# Recognition of a pterin pyrophosphokinase by a minibinder

The target was 2-amino-4-hydroxy-6-hydroxymethyldihydropteridine pyrophosphokinase from Spirochaetales, an enzyme of folate biosynthesis. The site lay on a helical surface where nonpolar side chains mingled with polar and charged ones.

Target sequence, possibly one domain of the protein: MPLVVLGLGSNQGDSLRILEKAVEVLGIILGSLRQASIYETVPLHVTDQPKFFNTAVAGEYSKEPWALLSEIHKVEASFGRDRSKERRWGERTLDIDILLFGDQIIANHPLLEVPHPRLKERRFALEPLLELCPDAIDPASGIQYSGICRALPEQGIRRISGV

Starting binder, 89 residues: RKRLTRRERRRARKLLKRIERDIKALEKLRGKGGEDEAGRRTYKVMQSLYQIYGPDEVPEKALEMFVDLDNNVDLAIEFLKWARDWVKQ

Here is the predicted structure of the unmutated complex.
Amino acid sequence: MPLVVLGLGSNQGDSLRILEKAVEVLGIILGSLRQASIYETVPLHVTDQPKFFNTAVAGEYSKEPWALLSEIHKVEASFGRDRSKERRWGERTLDIDILLFGDQIIANHPLLEVPHPRLKERRFALEPLLELCPDAIDPASGIQYSGICRALPEQGIRRISGV
Amino acid sequence: RKRLTRRERRRARKLLKRIERDIKALEKLRGKGGEDEAGRRTYKVMQSLYQIYGPDEVPEKALEMFVDLDNNVDLAIEFLKWARDWVKQ
Repeated sequence: MPLVVLGLGSNQGDSLRILEKAVEVLGIILGSLRQASIYETVPLHVTDQPKFFNTAVAGEYSKEPWALLSEIHKVEASFGRDRSKERRWGERTLDIDILLFGDQIIANHPLLEVPHPRLKERRFALEPLLELCPDAIDPASGIQYSGICRALPEQGIRRISGV
Repeated sequence: RKRLTRRERRRARKLLKRIERDIKALEKLRGKGGEDEAGRRTYKVMQSLYQIYGPDEVPEKALEMFVDLDNNVDLAIEFLKWARDWVKQ
């Protein structure tokens, strides 16, 4: 049963609470779920906004990657709905990405790409992933993500879950 | 709606009995700080729905209600009553 890693991000509403609830929901979908720390990201050049909050989860998933994507979209939709019915569409408070799906490589652009195509460029995805899976490798290259992460420039990220 | 196997129907009947016990338990906890119990009971019911029926058959409304209830005891009871009725169908 493959281990999957999902990246979560939020920059609208009560982002920390949104992430906490999203992780709870994902624990229903994935088996043996583990969560990384929460990280805050700000723009390096201009600190206008918005700040992003990110985490990751790792867990077991027995179905096909497209089925996981479908479940992820349902989870995202459940956080985008306005309970007052004033804003039914247009706002998304939660983004969930498939970072890794076991050692699979899926290149169904633009519908489903695994590993996530920008994973190697993003400290906000790599840091929580490596917290959960320190020895994770890029299945295409065989290179450890820990080395890739160390080589990245500063991106305004900091861990905040110990707060 | 997907046709359940005999084993899945047996599990659904057991789930229905659990939901009824959960409703009664949470009704006793109204106004008495039952948020942790609401969270635990609704989580297990939601988990069971996914395990028995699968994510394609469980309506999106179930997930929406589960997200919205956020351990609130009254909303948890509403979710459980909805789930009971849905399982009975």

All structures and changes in binding came from computation, and none was measured in a laboratory. Each mutant was built on and compared with the template, the best design up to that point, and only improvements were carried forward.

## Helix 2 and target I28

The predicted effect of Q47→R on binding was strongly positive. The starting binder could not be placed reliably on the target, whereas the mutant took up a defined position, with R47 of helix 2 against target I28. Arginine's long hydrocarbon stem may have suited this nonpolar neighbour, although that contact alone hardly explained so large a gain. The mutant became the template.

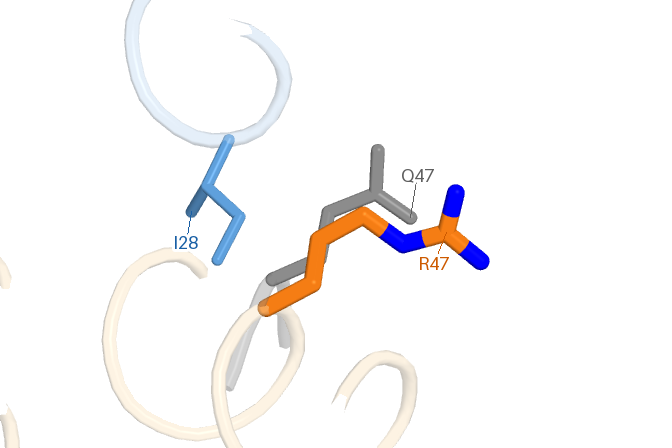
Q47→R beside target I28, with the old side chain gray, the new one orange and the target residue blue. Each close-up shows one of several predicted models, with close polar atoms joined by dashes; only those that persist from model to model count as bonds in the text.

## Helix 3 and the following loop

For L63→I, binding was expected to be weaker than the template's. Binder L63, in helix 3, had nestled among target V25, K74, V75 and S78, of which isoleucine reached only K74. Binder R47 also lost target I28, and binder D56 its salt bridge to target K74. Because the two side chains are isomers, shape was the probable cause.

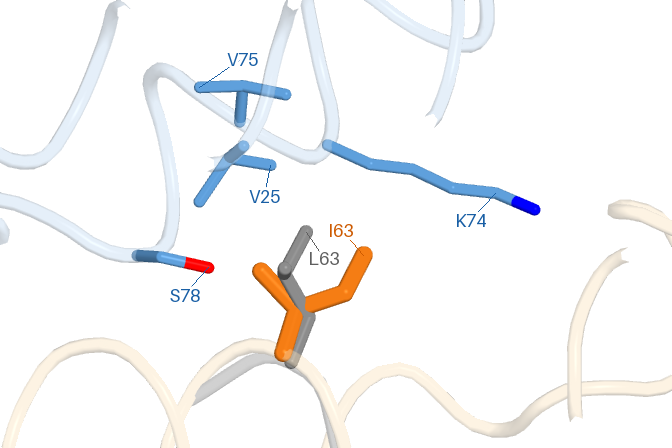
L63→I among target V25, K74, V75 and S78.

With V67→F, computed affinity fell sharply. Binder V67 had rested on target S78 and F79, but the mutant had no dependable binding geometry. The aromatic ring was plausibly too large for a space that accommodated valine.

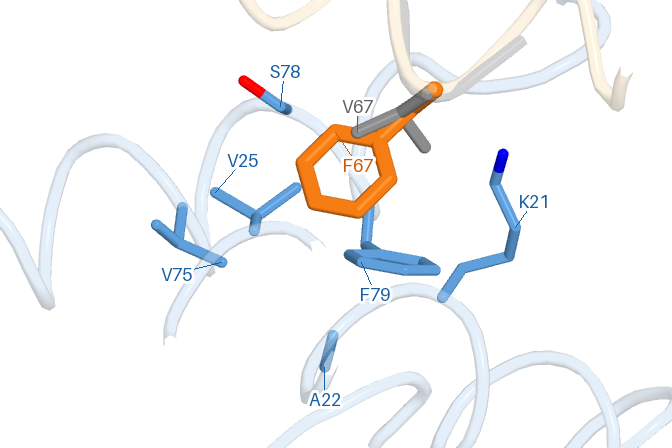
V67→F with target K21, A22, V25, V75, S78 and F79.

The L63→Q mutant was predicted to bind far more loosely than the template. Leucine's contacts with target V25, K74, V75 and S78 gave way to an uncertain placement of the whole binder. A polar amide between two valines would probably shed water without finding adequate hydrogen bonds in return.

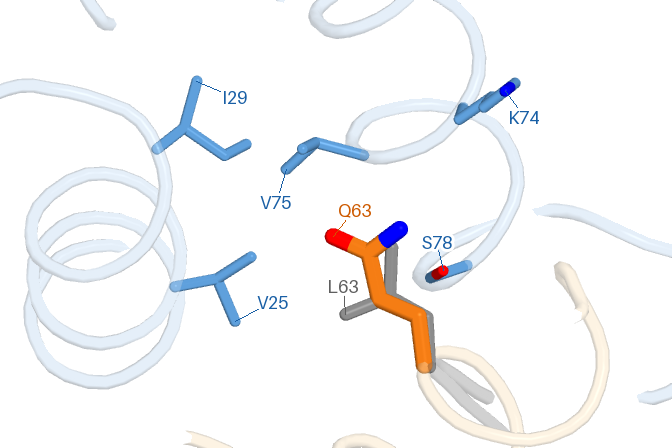
L63→Q with target V25, I29, K74, V75 and S78.

The modelled effect of D70→S was strongly negative. Binder D70, in the loop after helix 3, had formed a salt bridge with target R17, and with serine no convincing complex emerged. Serine is shorter and uncharged, which suggested that the ion pair helped to anchor the loop.

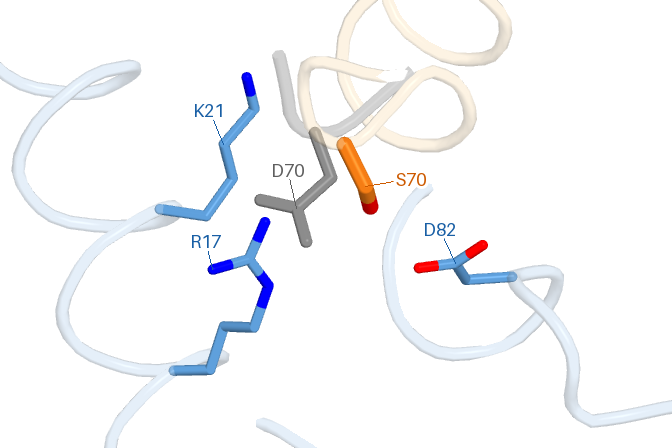
D70→S near target R17, K21 and D82.

For L63→V, binding was expected to be much weaker than the template's. The binder no longer had a reliable position, perhaps because valine was too short to span target V25, K74, V75 and S78 as leucine had. Together with isoleucine, it implied that nonpolar character was insufficient without leucine's reach and shape.

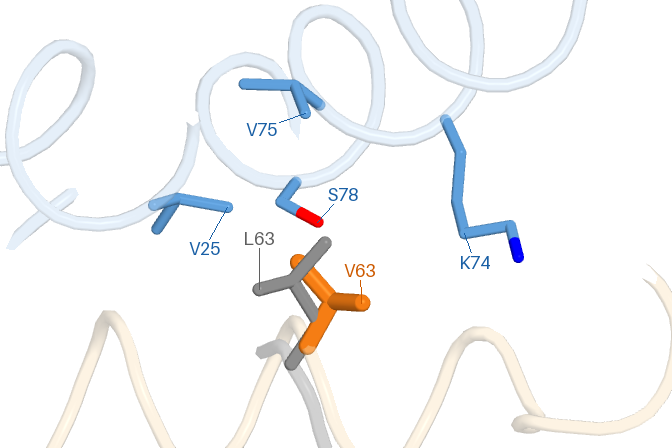
L63→V among target V25, K74, V75 and S78.

With E64→D, predicted affinity rose. Glutamate at this helix 3 position had only grazed target S78. Aspartate hydrogen-bonded to it, formed salt bridges with target R81 and R83, and lay against R83, so the shorter side chain apparently placed its carboxylate better. Elsewhere, binder E60 left target K74 to pair with target R81, binder D68 paired with target R83, and binder F66 met target E24. D64 joined R47 in the template.

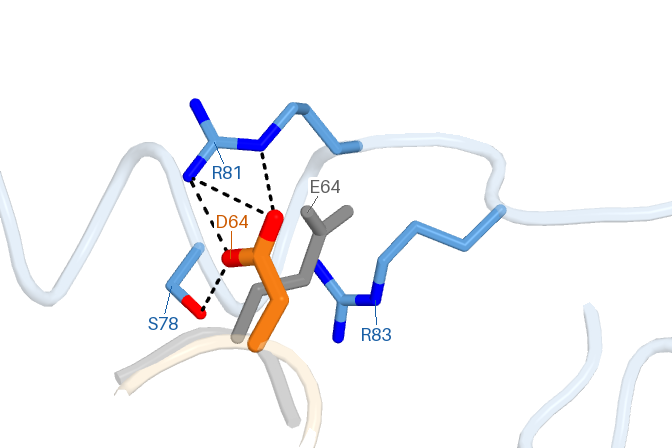
E64→D with target S78, R81 and R83.

## Polar positions in and around helix 3

The P55→S + E60→H + N71→R mutant was predicted to bind more tightly than the template. In the loop before helix 3, proline had simply leaned on target E71, whereas serine hydrogen-bonded to it and made a backbone hydrogen bond with target K74. Binder H60 exchanged glutamate's salt bridge to target R81 for packing against target K74 and a hydrogen bond to target S78. Binder position 71 had no persistent partner before or after.

Binder V67 also regained contact with target S78, while binder F66 lost target E24 and binder D68 lost salt bridges to target R83 and R92. The new hydrogen bonds may have outweighed these losses, but no substitution could be credited individually. All three were carried forward.

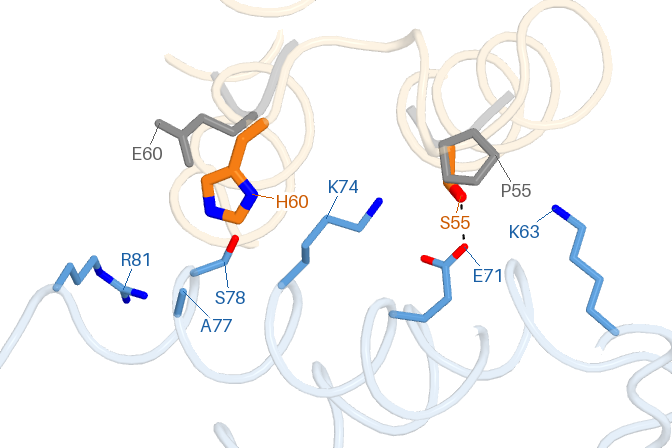
P55→S + E60→H with target K63, E71, K74, A77, S78 and R81.

The computed effect of the reversal D64→E was neutral. In this template, binder D64 retained only its hydrogen bond to target S78, and glutamate packed against the same residue. Aspartate's earlier advantage may have depended on the salt bridges to target arginines, by now absent. The template kept D64.

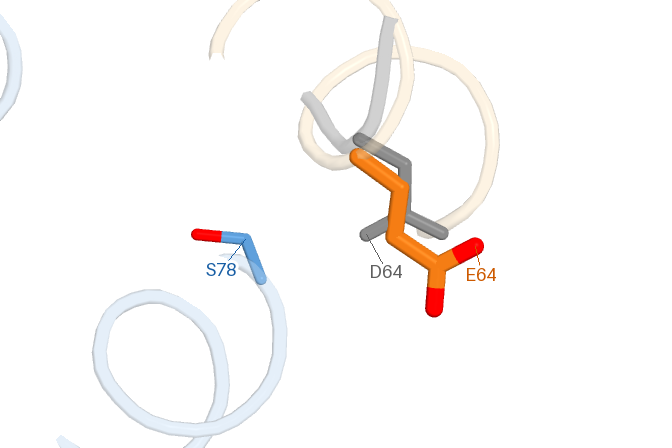
D64→E beside target S78.

## Helix 2 and the following loop

For Y43→L, binding was expected to be stronger than the template's. Both side chains lay against target E24 and I28 from helix 2, so the contacts did not explain the gain. The smaller aliphatic group may simply have fitted more comfortably. L43 entered the template.

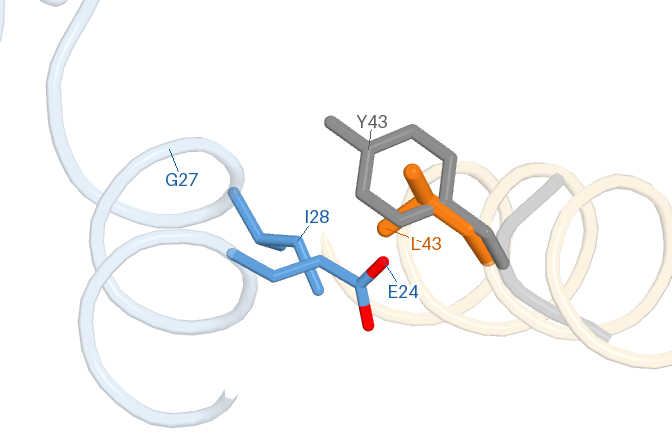
Y43→L with target E24, G27 and I28.

With M46→Q + Y50→F + S55→L, predicted affinity fell steeply. Binder M46 and Y50 had both covered target I28, and binder S55 had hydrogen-bonded to target E71 and K74. The mutant could not be positioned with confidence. Added polarity at 46 or the loss of either hydroxyl could have been responsible, and their effects could not be separated.

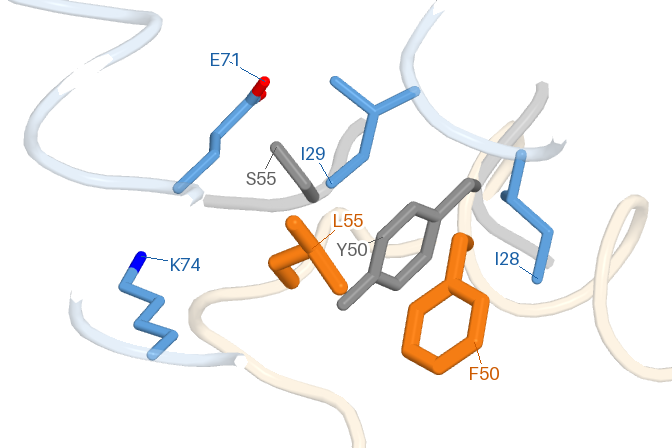
Y50→F + S55→L with target I28, I29, E71 and K74.

## The helical faces and their connecting loop

The V67→D mutant was modelled as a far looser binder than the template. Valine's packing against target S78 and F79 was replaced by no trustworthy arrangement. Aspartate is close to valine in size, so the likely cost was burying a charge beside the target's phenylalanine.

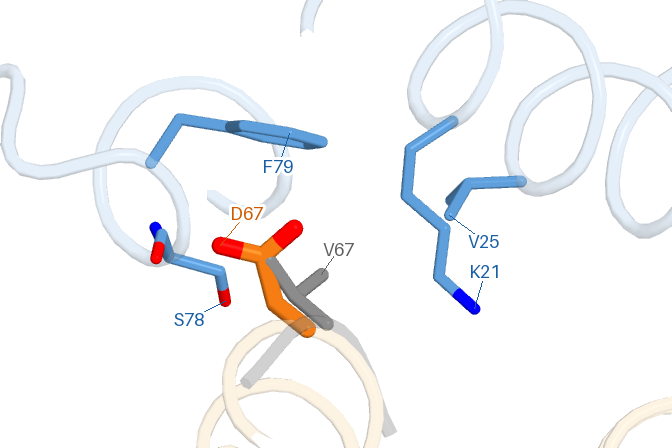
V67→D, laid onto the template's pose, with target K21, V25, S78 and F79.

The predicted effect of L43→F + R47→K + S55→V was strongly negative. Binder L43 had touched target E24 and I28, binder R47 had shared I28, and binder S55 had bonded to target E71 and K74. The mutant's placement was unresolved. Like the previous triple mutant, it altered helix 2 while removing the serine hydroxyl, leaving the cause ambiguous.

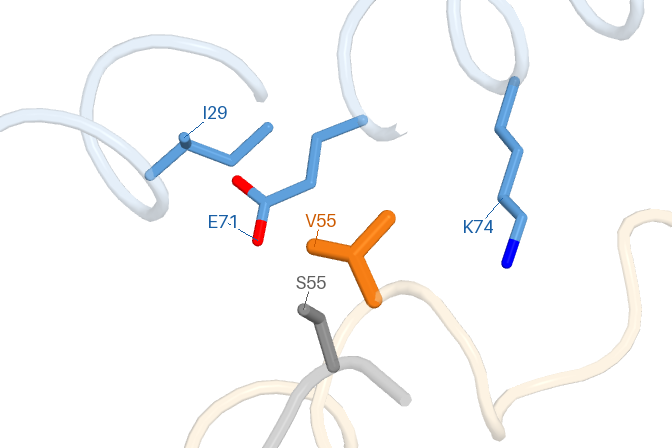
S55→V with target I29, E71 and K74.

For D56→W, binding was expected to be much weaker than the template's. Binder D56, in the connecting loop, had formed a salt bridge with target K74 despite the nearby negative charge of target E71. Tryptophan merely brushed target K63 and K74. Binder F66 lost its hold on target I28 and its backbone hydrogen bond with target K21, and binder V67 left target S78. New contacts arose from binder V67 and R71 to target R17, and from binder D70 to target K21, suggesting that the binder had shifted without its ion pair.

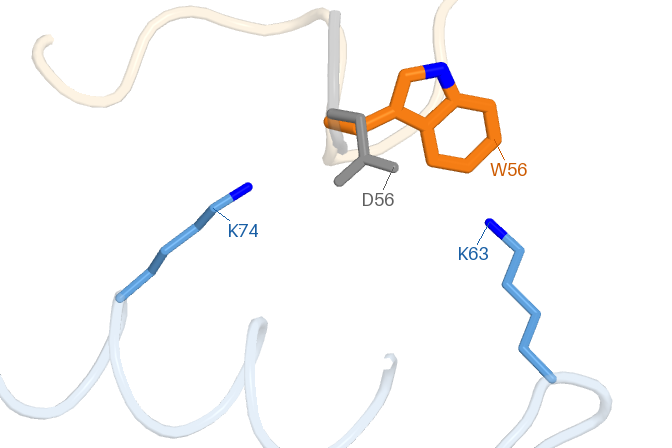
D56→W near target K63 and K74.

With V67→T, computed affinity fell. Threonine preserved valine's contacts with target S78 and F79, but binder H60 lost its hydrogen bond to S78. A near match in shape probably made it less damaging than phenylalanine or aspartate, while its hydroxyl suited the position less well than a methyl group.

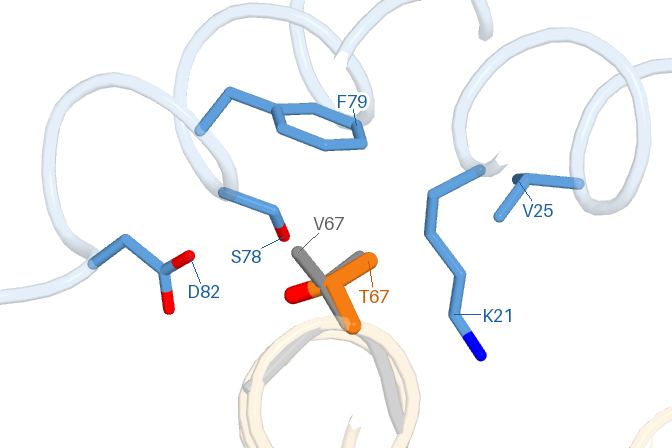
V67→T with target K21, V25, S78, F79 and D82.

The S55→E mutant was predicted to bind far more loosely than the template. In place of serine's hydrogen bonds to target E71 and K74, glutamate hydrogen-bonded to target Y61, paired with target K63 and pressed against the similarly charged E71. Binder D56 also paired with K63, and binder V67 and D68 engaged target R17, but binder F66 again lost target I28 and its backbone bond with target K21. Extra length and repulsion may have displaced the binder at a cost the new contacts could not repay.

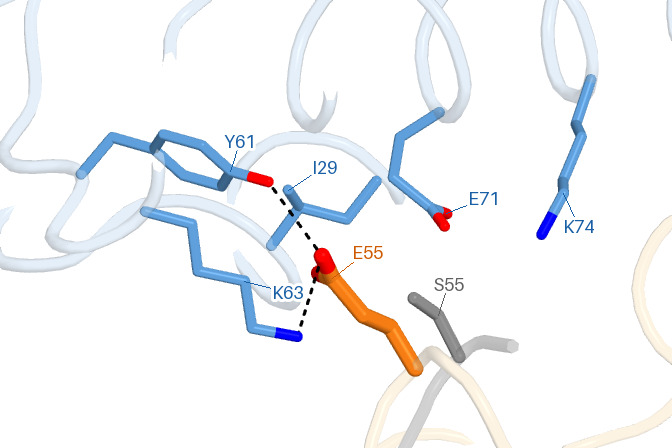
S55→E with target I29, Y61, K63, E71 and K74.

## The interface as a whole

The best design carried Y43→L + Q47→R + P55→S + E60→H + E64→D + N71→R. Its interface was modelled with confidence, and its predicted binding far exceeded that of the starting binder.

Final sequence: RKRLTRRERRRARKLLKRIERDIKALEKLRGKGGEDEAGRRTLKVMRSLYQIYGSDEVPHKALDMFVDLDRNVDLAIEFLKWARDWVKQ

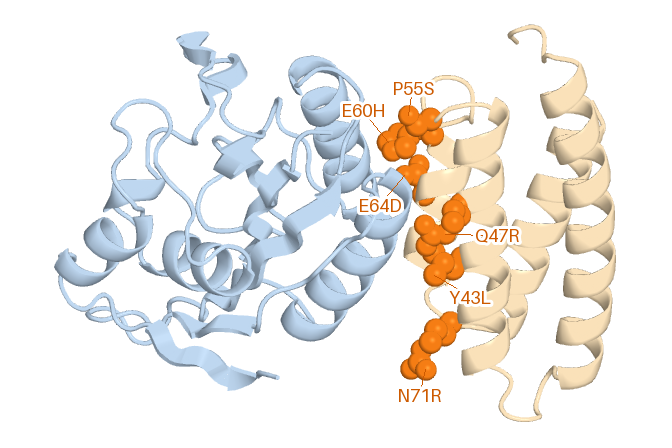
The final complex, with the target pale blue, the binder pale orange and side chains differing from the start as orange spheres.

The predictions favored a closely fitted nonpolar centre. On helix 3, this meant leucine at 63 against target V25, K74, V75 and S78, and a small nonpolar valine at 67 against target S78 and F79. Binder F66, never varied, lay across target K21, V25 and I28. On helix 2, L43, M46, R47 and Y50 gathered around target I28, with leucine preferred to tyrosine at 43 and arginine to glutamine at 47.

Around this centre, the models favored compact polar partners: binder S55 for target E71 and K74, and aspartates at 56 and 70 for target K74 and R17, respectively. Binder H60 and D64 hydrogen-bonded to target S78, although H60 was never tested alone and position 64 ultimately accepted either acid. Binder R71 ended near the like charge of target R17 and had no demonstrated benefit. The predictions argued against β-branching or polarity at 63, bulk or polarity at 67, a long acidic side chain at 55, and giving up the carboxylate at 56 or 70.